# Sequence changes in a minibinder against a SnoaL-like protein

The target was a SnoaL-like domain-containing protein from Pseudonocardiaceae, possibly a single domain of a longer chain.

Target sequence: MPERTKATLDEFFRRMSTGDTDGATELFADSVAWDIPGATDLVPWIGPRRNRAEIREFYDLLDKGLIKDRFDVERVFVDGPHAVAVGRLRSTIRSTGKVIQTAFSLEFEVDDDGRITKYLMLEDSWHVANAVQP

Starting binder, 94 residues: RYIRIFSDAVNEIMDEVLDEAEARGLDEDDGFAFVTDELARRGPQARDMAEYLREGRREALAADDTGPLAGYFSFAGMLEARDERRRRRRERAA

The site on the target comprised helical and loop residues between D10 and G23, a helical face bearing R56, Y59, D60 and D63, and a strand running from I67 to V73. All structures and binding effects described here came from prediction, not from laboratory measurement.

Each mutant was built on, and compared with, the parent sequence, meaning the best design up to that point. All changes were in the binder.

## 1. D8R

With D8R installed, the design was predicted to be a far superior binder. In the binder's first helix, D8 had sat close to the like charge of target D63. Arginine packed against that residue and formed salt bridges with both target D60 and D63. Turning repulsion into attraction probably explained the gain, and D8R was carried forward.

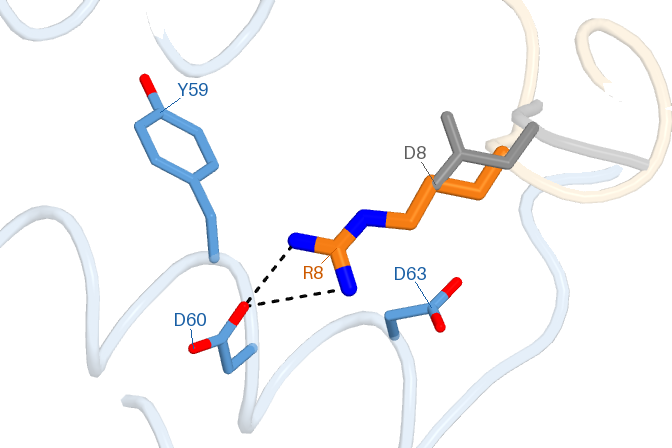
D8R beside target Y59, D60 and D63, with the old side chain in gray, the new one in orange and target residues in blue. Only one of the repeated predictions is pictured each time, with dashes for its possible hydrogen bonds; a bond that most other predictions lack is treated as absent in the text.

## 2. Y52R

Of the parent sequence and the Y52R mutant, the better predicted binder was the parent. Y52, in helix 3, had only grazed target S17, and arginine found no lasting partner. Despite some new contacts elsewhere, the salt bridges from binder R8 to target D60 and from binder D48 to target R70 disappeared, so the cost may have been indirect.

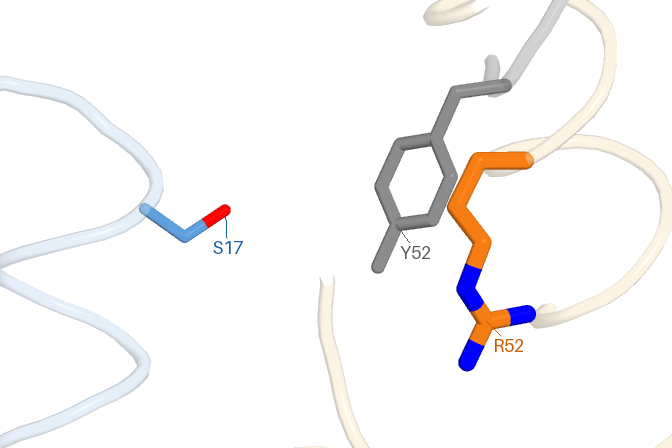
Y52R shown with target S17.

## 3. P68L

For P68L, the computed call was weaker binding than the parent sequence. The loop proline had rested on target D10, whereas leucine lay against target E11 and R14, and neighboring binder L69 lost target S17. A larger, less constrained residue may have reseated the loop unfavorably.

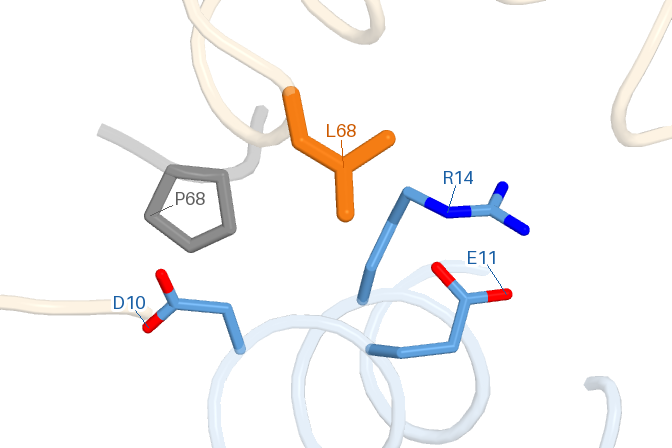
P68L shown with target D10, E11 and R14.

## 4. Y72A, R85H and R88E

Together, Y72A, R85H and R88E were predicted to be strongly unfavorable for binding. Binder loop residue Y72 had packed against target T18. In helix 4, R85 had hydrogen-bonded to the target's T18 backbone and contacted its G19 and D20. Neither replacement held a steady contact. Binder R88 had formed a salt bridge with target D20, where glutamate now presented a like charge, and the whole pose shifted. Both lost packing and repulsion plausibly contributed, but their shares could not be separated.

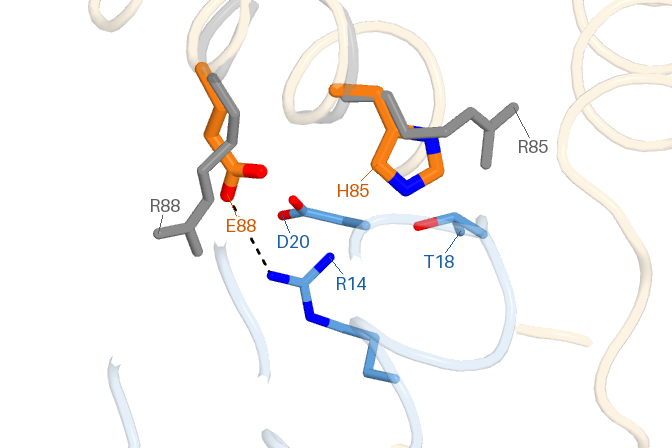
R88E and R85H near target R14, T18 and D20, with the old binder overlaid on the new pose.

## 5. E84D

Following E84D, the modelled complex was less stable. E84, in helix 4, had formed a salt bridge with target R14 while lying near target D20. Aspartate hardly reached either. The charge was unchanged and the side chain one methylene shorter, which suggested that reach mattered here.

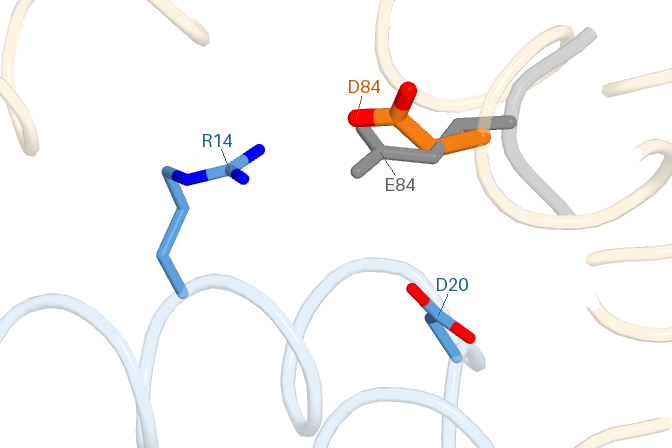
E84D shown with target R14 and D20.

## 6. R8A

With R8A in place, the design was expected to be an inferior binder. Alanine gave up the salt bridges to target D60 and D63 and only brushed the latter. This implied that arginine supplied useful attraction of its own, beyond removing the original aspartate.

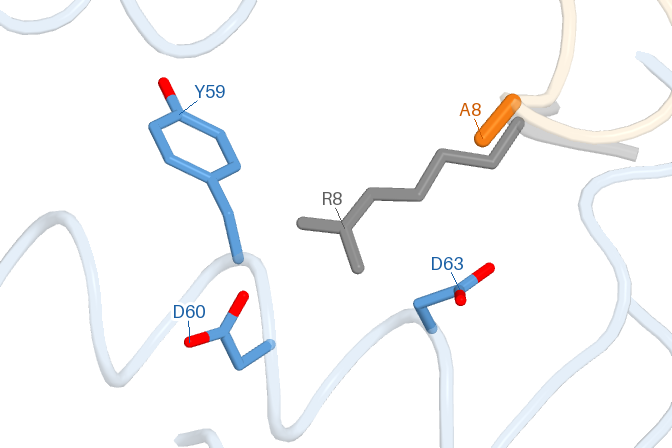
R8A shown with target Y59, D60 and D63.

## 7. R8D, N11F and L69D

Between the parent sequence and the mutant carrying R8D, N11F and L69D, the prediction favored the parent by a wide margin. R8D replaced the salt bridges with a like charge beside target D63. In the binder's loop, L69D abolished packing against target R14 and S17. In helix 1, F11 settled against target T18 and G19, which asparagine had scarcely reached, but any benefit was apparently outweighed.

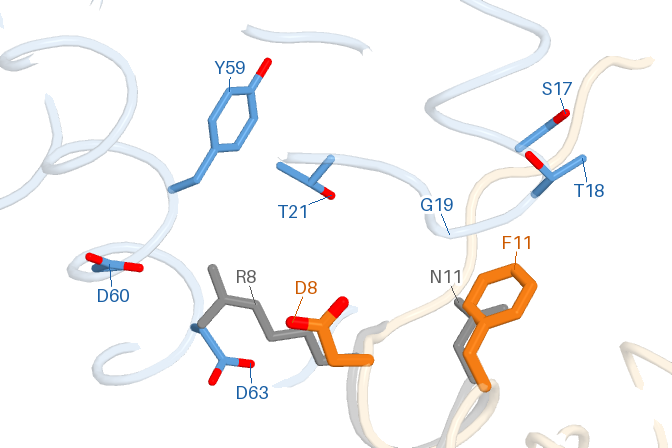
R8D and N11F shown with target T18, G19, D60, D63 and nearby residues.

## 8. Q45F

For Q45F, predicted binding was greatly weakened relative to the parent sequence. Q45, in helix 3, had hydrogen-bonded to target D69. The mutant could not be placed reliably, so its contacts were unknown. A bulky ring with no hydrogen-bond donor was probably a poor match for that acidic spot.

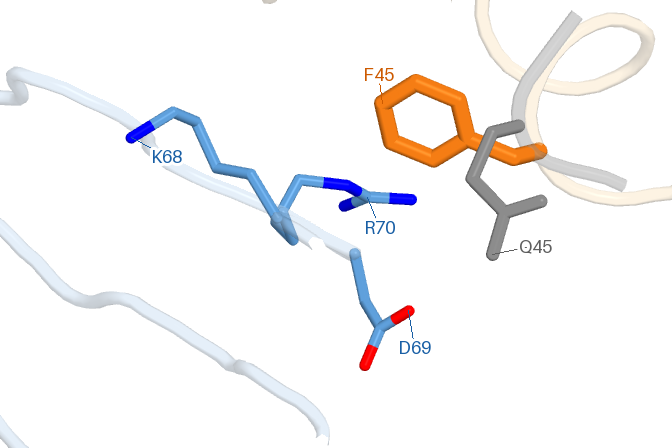
Q45F overlaid on the parent's pose, with target K68, D69 and R70.

## 9. S7M, D48S and R85K

The combination of S7M, D48S and R85K was computed to be highly unfavorable for binding. In the parent, loop residue S7 had lightly touched target K68, D48 in helix 3 had paired with target R70, and R85 had hydrogen-bonded to the target's T18 backbone. No trustworthy pose emerged for the mutant. Removing the charge at position 48 was one possible cause, though no change was isolated.

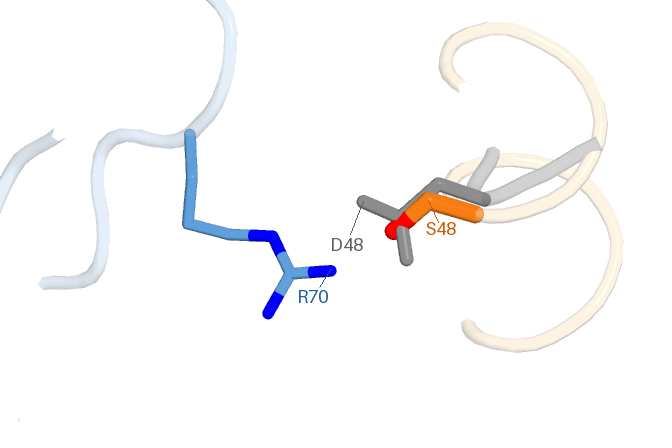
D48S overlaid on the parent's pose, with target R70.

## 10. D48Y

After D48Y, the complex was predicted to be less stable. Tyrosine packed against target R70 and hydrogen-bonded to target D72, but could not preserve the aspartate's salt bridge to that arginine. Charge pairing seemed to be worth more here than the contacts that replaced it.

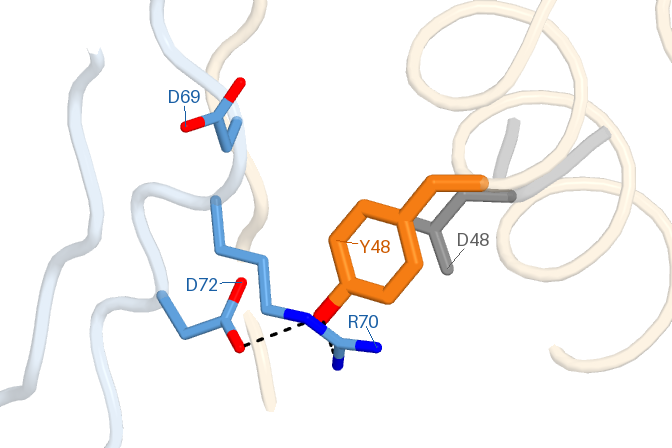
D48Y shown with target D69, R70 and D72.

## 11. Y2W, E84K and R85V

With Y2W, E84K and R85V installed, the binder was predicted to be far inferior. Near the binder's N-terminus, tryptophan lay against target D72 and E74, as tyrosine had. E84K turned the salt bridge with target R14 into a meeting of positive charges. V85 still touched target D20 but lacked the hydrogen bond to the target's T18 backbone. The helix 4 changes looked the likelier causes, although neither was tested alone.

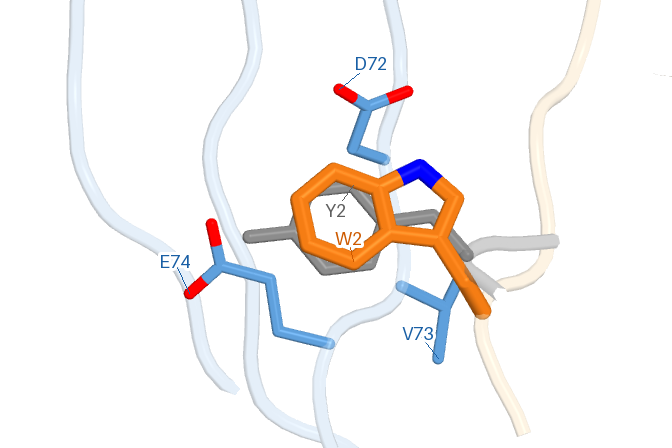
Y2W shown with target D72, V73 and E74.

## 12. R8E, I13L and P68D

Of the parent sequence and the mutant with R8E, I13L and P68D, the parent was by far the better binder in the prediction. E8 lost the salt bridges to target D60 and D63 and merely skimmed target G19. D68 lost the proline's contact with target D10, and binder L69 came away from target R14. Position 13, in helix 1, had no consistent target contact before or after. Introducing acids near acidic target surfaces was a plausible explanation.

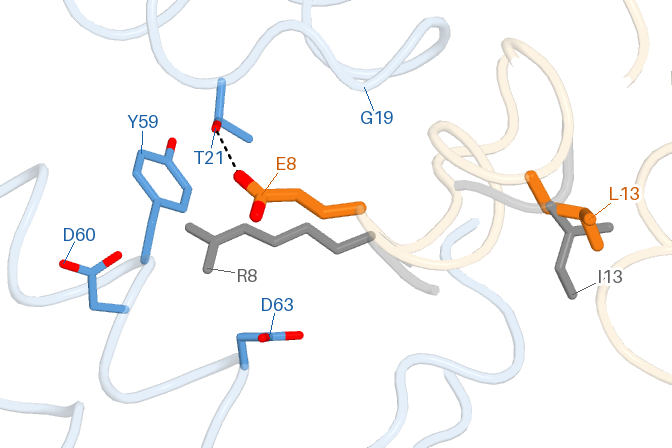
R8E and I13L shown with target G19, T21, Y59, D60 and D63.

## 13. I5R

For I5R, the computed call was much weaker binding than the parent sequence. I5, in the binder's first strand, had packed against target M16, K68 and F71 and shared a backbone hydrogen bond with the last of these. The mutant yielded no dependable pose. Placing a charge in this largely nonpolar niche may have disrupted both the packing and the strand pairing.

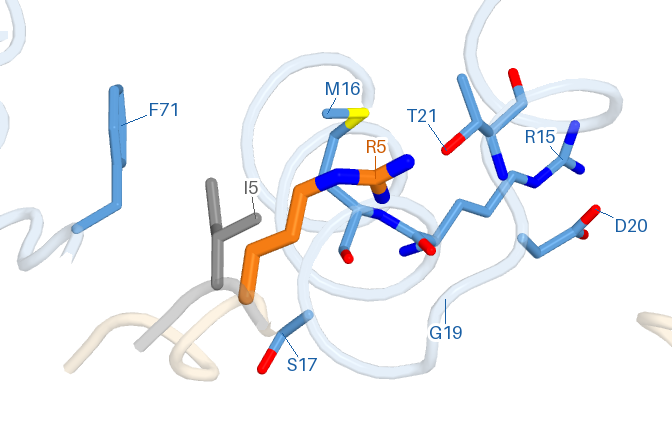
I5R overlaid on the parent's pose, with target M16, S17, F71 and nearby residues.

## 14. Y2V

Y2V was predicted to be favorable for binding. Valine contacted target D72 and E74 just as tyrosine had, so the local contacts did not explain the gain. Elsewhere, binder Y52 acquired a hydrogen bond to target S17. Valine's preference for an extended backbone may have suited this loop position just ahead of the strand. Y2V joined D8R in the parent sequence.

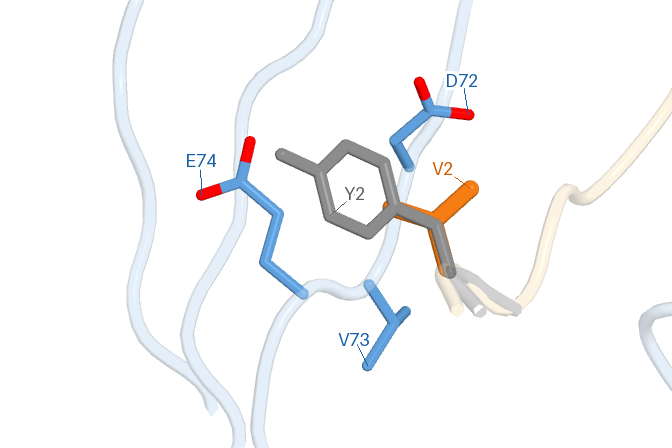
Y2V shown with target D72, V73 and E74.

## 15. G71Q, Y72P and R88H

Following G71Q, Y72P and R88H, the modelled complex was more stable. In the binder's loop, G71 had lacked a steady partner, whereas glutamine packed against and hydrogen-bonded to target R14. P72 maintained the contact with target T18. In helix 4, H88 exchanged the salt bridge with target D20 for a hydrogen bond, added packing against target D22, and removed a like charge near target R15.

Binder I3, N11 and L69 also gained contacts with target V73, G19 and F13, respectively, while hydrogen bonds to target S17 and packing against target D10 were lost. New polar contact, a stiffer loop and reduced repulsion could each have helped. All three changes were carried forward, with the credit undivided.

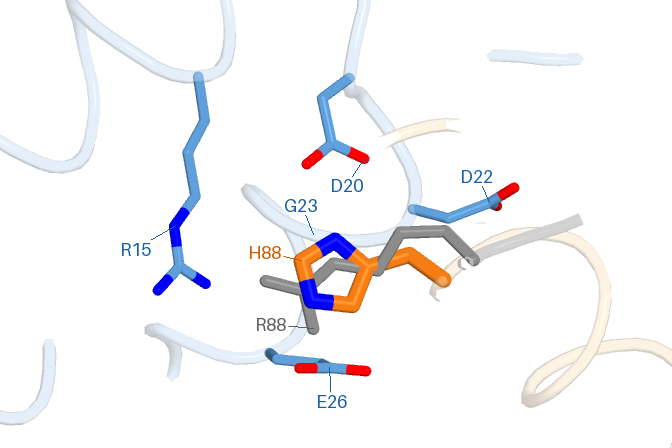
R88H shown with target R15, D20, D22, G23 and E26.

## 16. I5Q, S7T and N11Q

With I5Q, S7T and N11Q in place, the design was expected to be a much poorer binder. Q5 retained the backbone pairing and the contacts with target M16 and F71, and hydrogen-bonded to target K68. Binder T7 bonded to that lysine's backbone, and Q11 touched target G19 as asparagine had. However, binder D48 lost its salt bridge with target R70. That loss, or a polar amide in the nonpolar niche, may have outweighed the added hydrogen bonds.

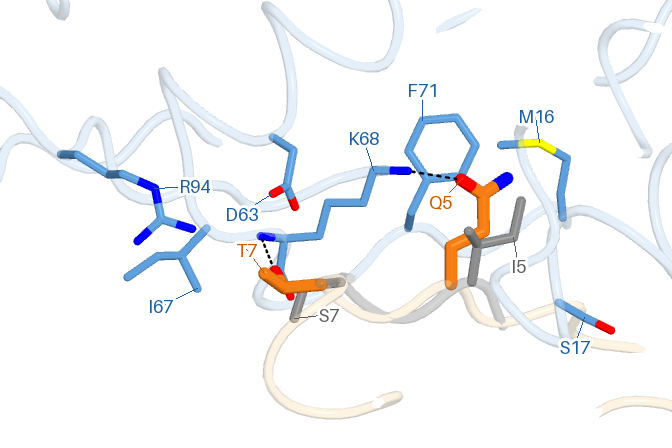
I5Q and S7T shown with target M16, K68, F71 and surrounding residues.

## The resulting design and what the target favored

The best design overall was mutant 15, which carried Y2V, D8R, G71Q, Y72P and R88H. It was predicted to bind far better than the start, and its interface was modelled with confidence.

Final binder sequence: RVIRIFSRAVNEIMDEVLDEAEARGLDEDDGFAFVTDELARRGPQARDMAEYLREGRREALAADDTGPLAQPFSFAGMLEARDERRRHRRERAA

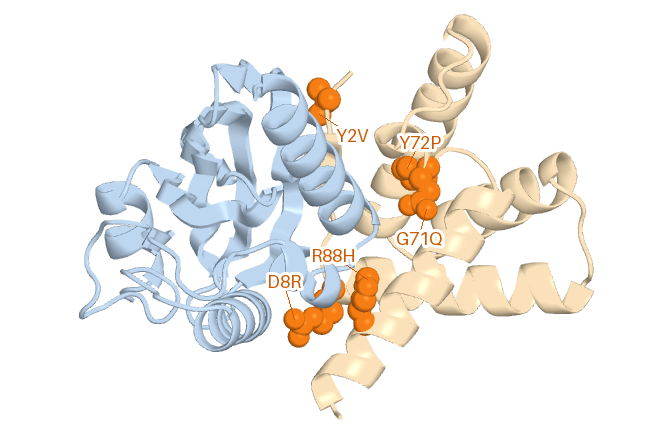
The whole final complex, with the target in pale blue, the binder in pale orange and side chains that differ from the start as orange spheres.

The predictions favored a binder strand paired with the target's strand, with nonpolar I3 against target F13 and V73, nonpolar I5 against target M16 and F71, and valine over tyrosine at position 2. Around this strand they favored matched polar partners: arginine at binder position 8 for target D60 and D63, glutamine at 45 for target D69, aspartate at 48 for target R70, and the reach of glutamate at 84 for target R14.

Along the target's F13 to G23 stretch, the preferred binder used P68 and L69 for packing and R85 for a hydrogen bond to the target backbone, alongside Q71, P72 and H88. Apart from P68, these were assessed only in combinations.

The predictions argued against acids at binder positions 8, 68 and 69, charged or polar residues at 5, and a shorter or positive side chain at 84, though some of that evidence also came from combined changes. They likewise disfavored arginine at 52, leucine at 68, and aromatic rings in place of the polar partners at 45 and 48.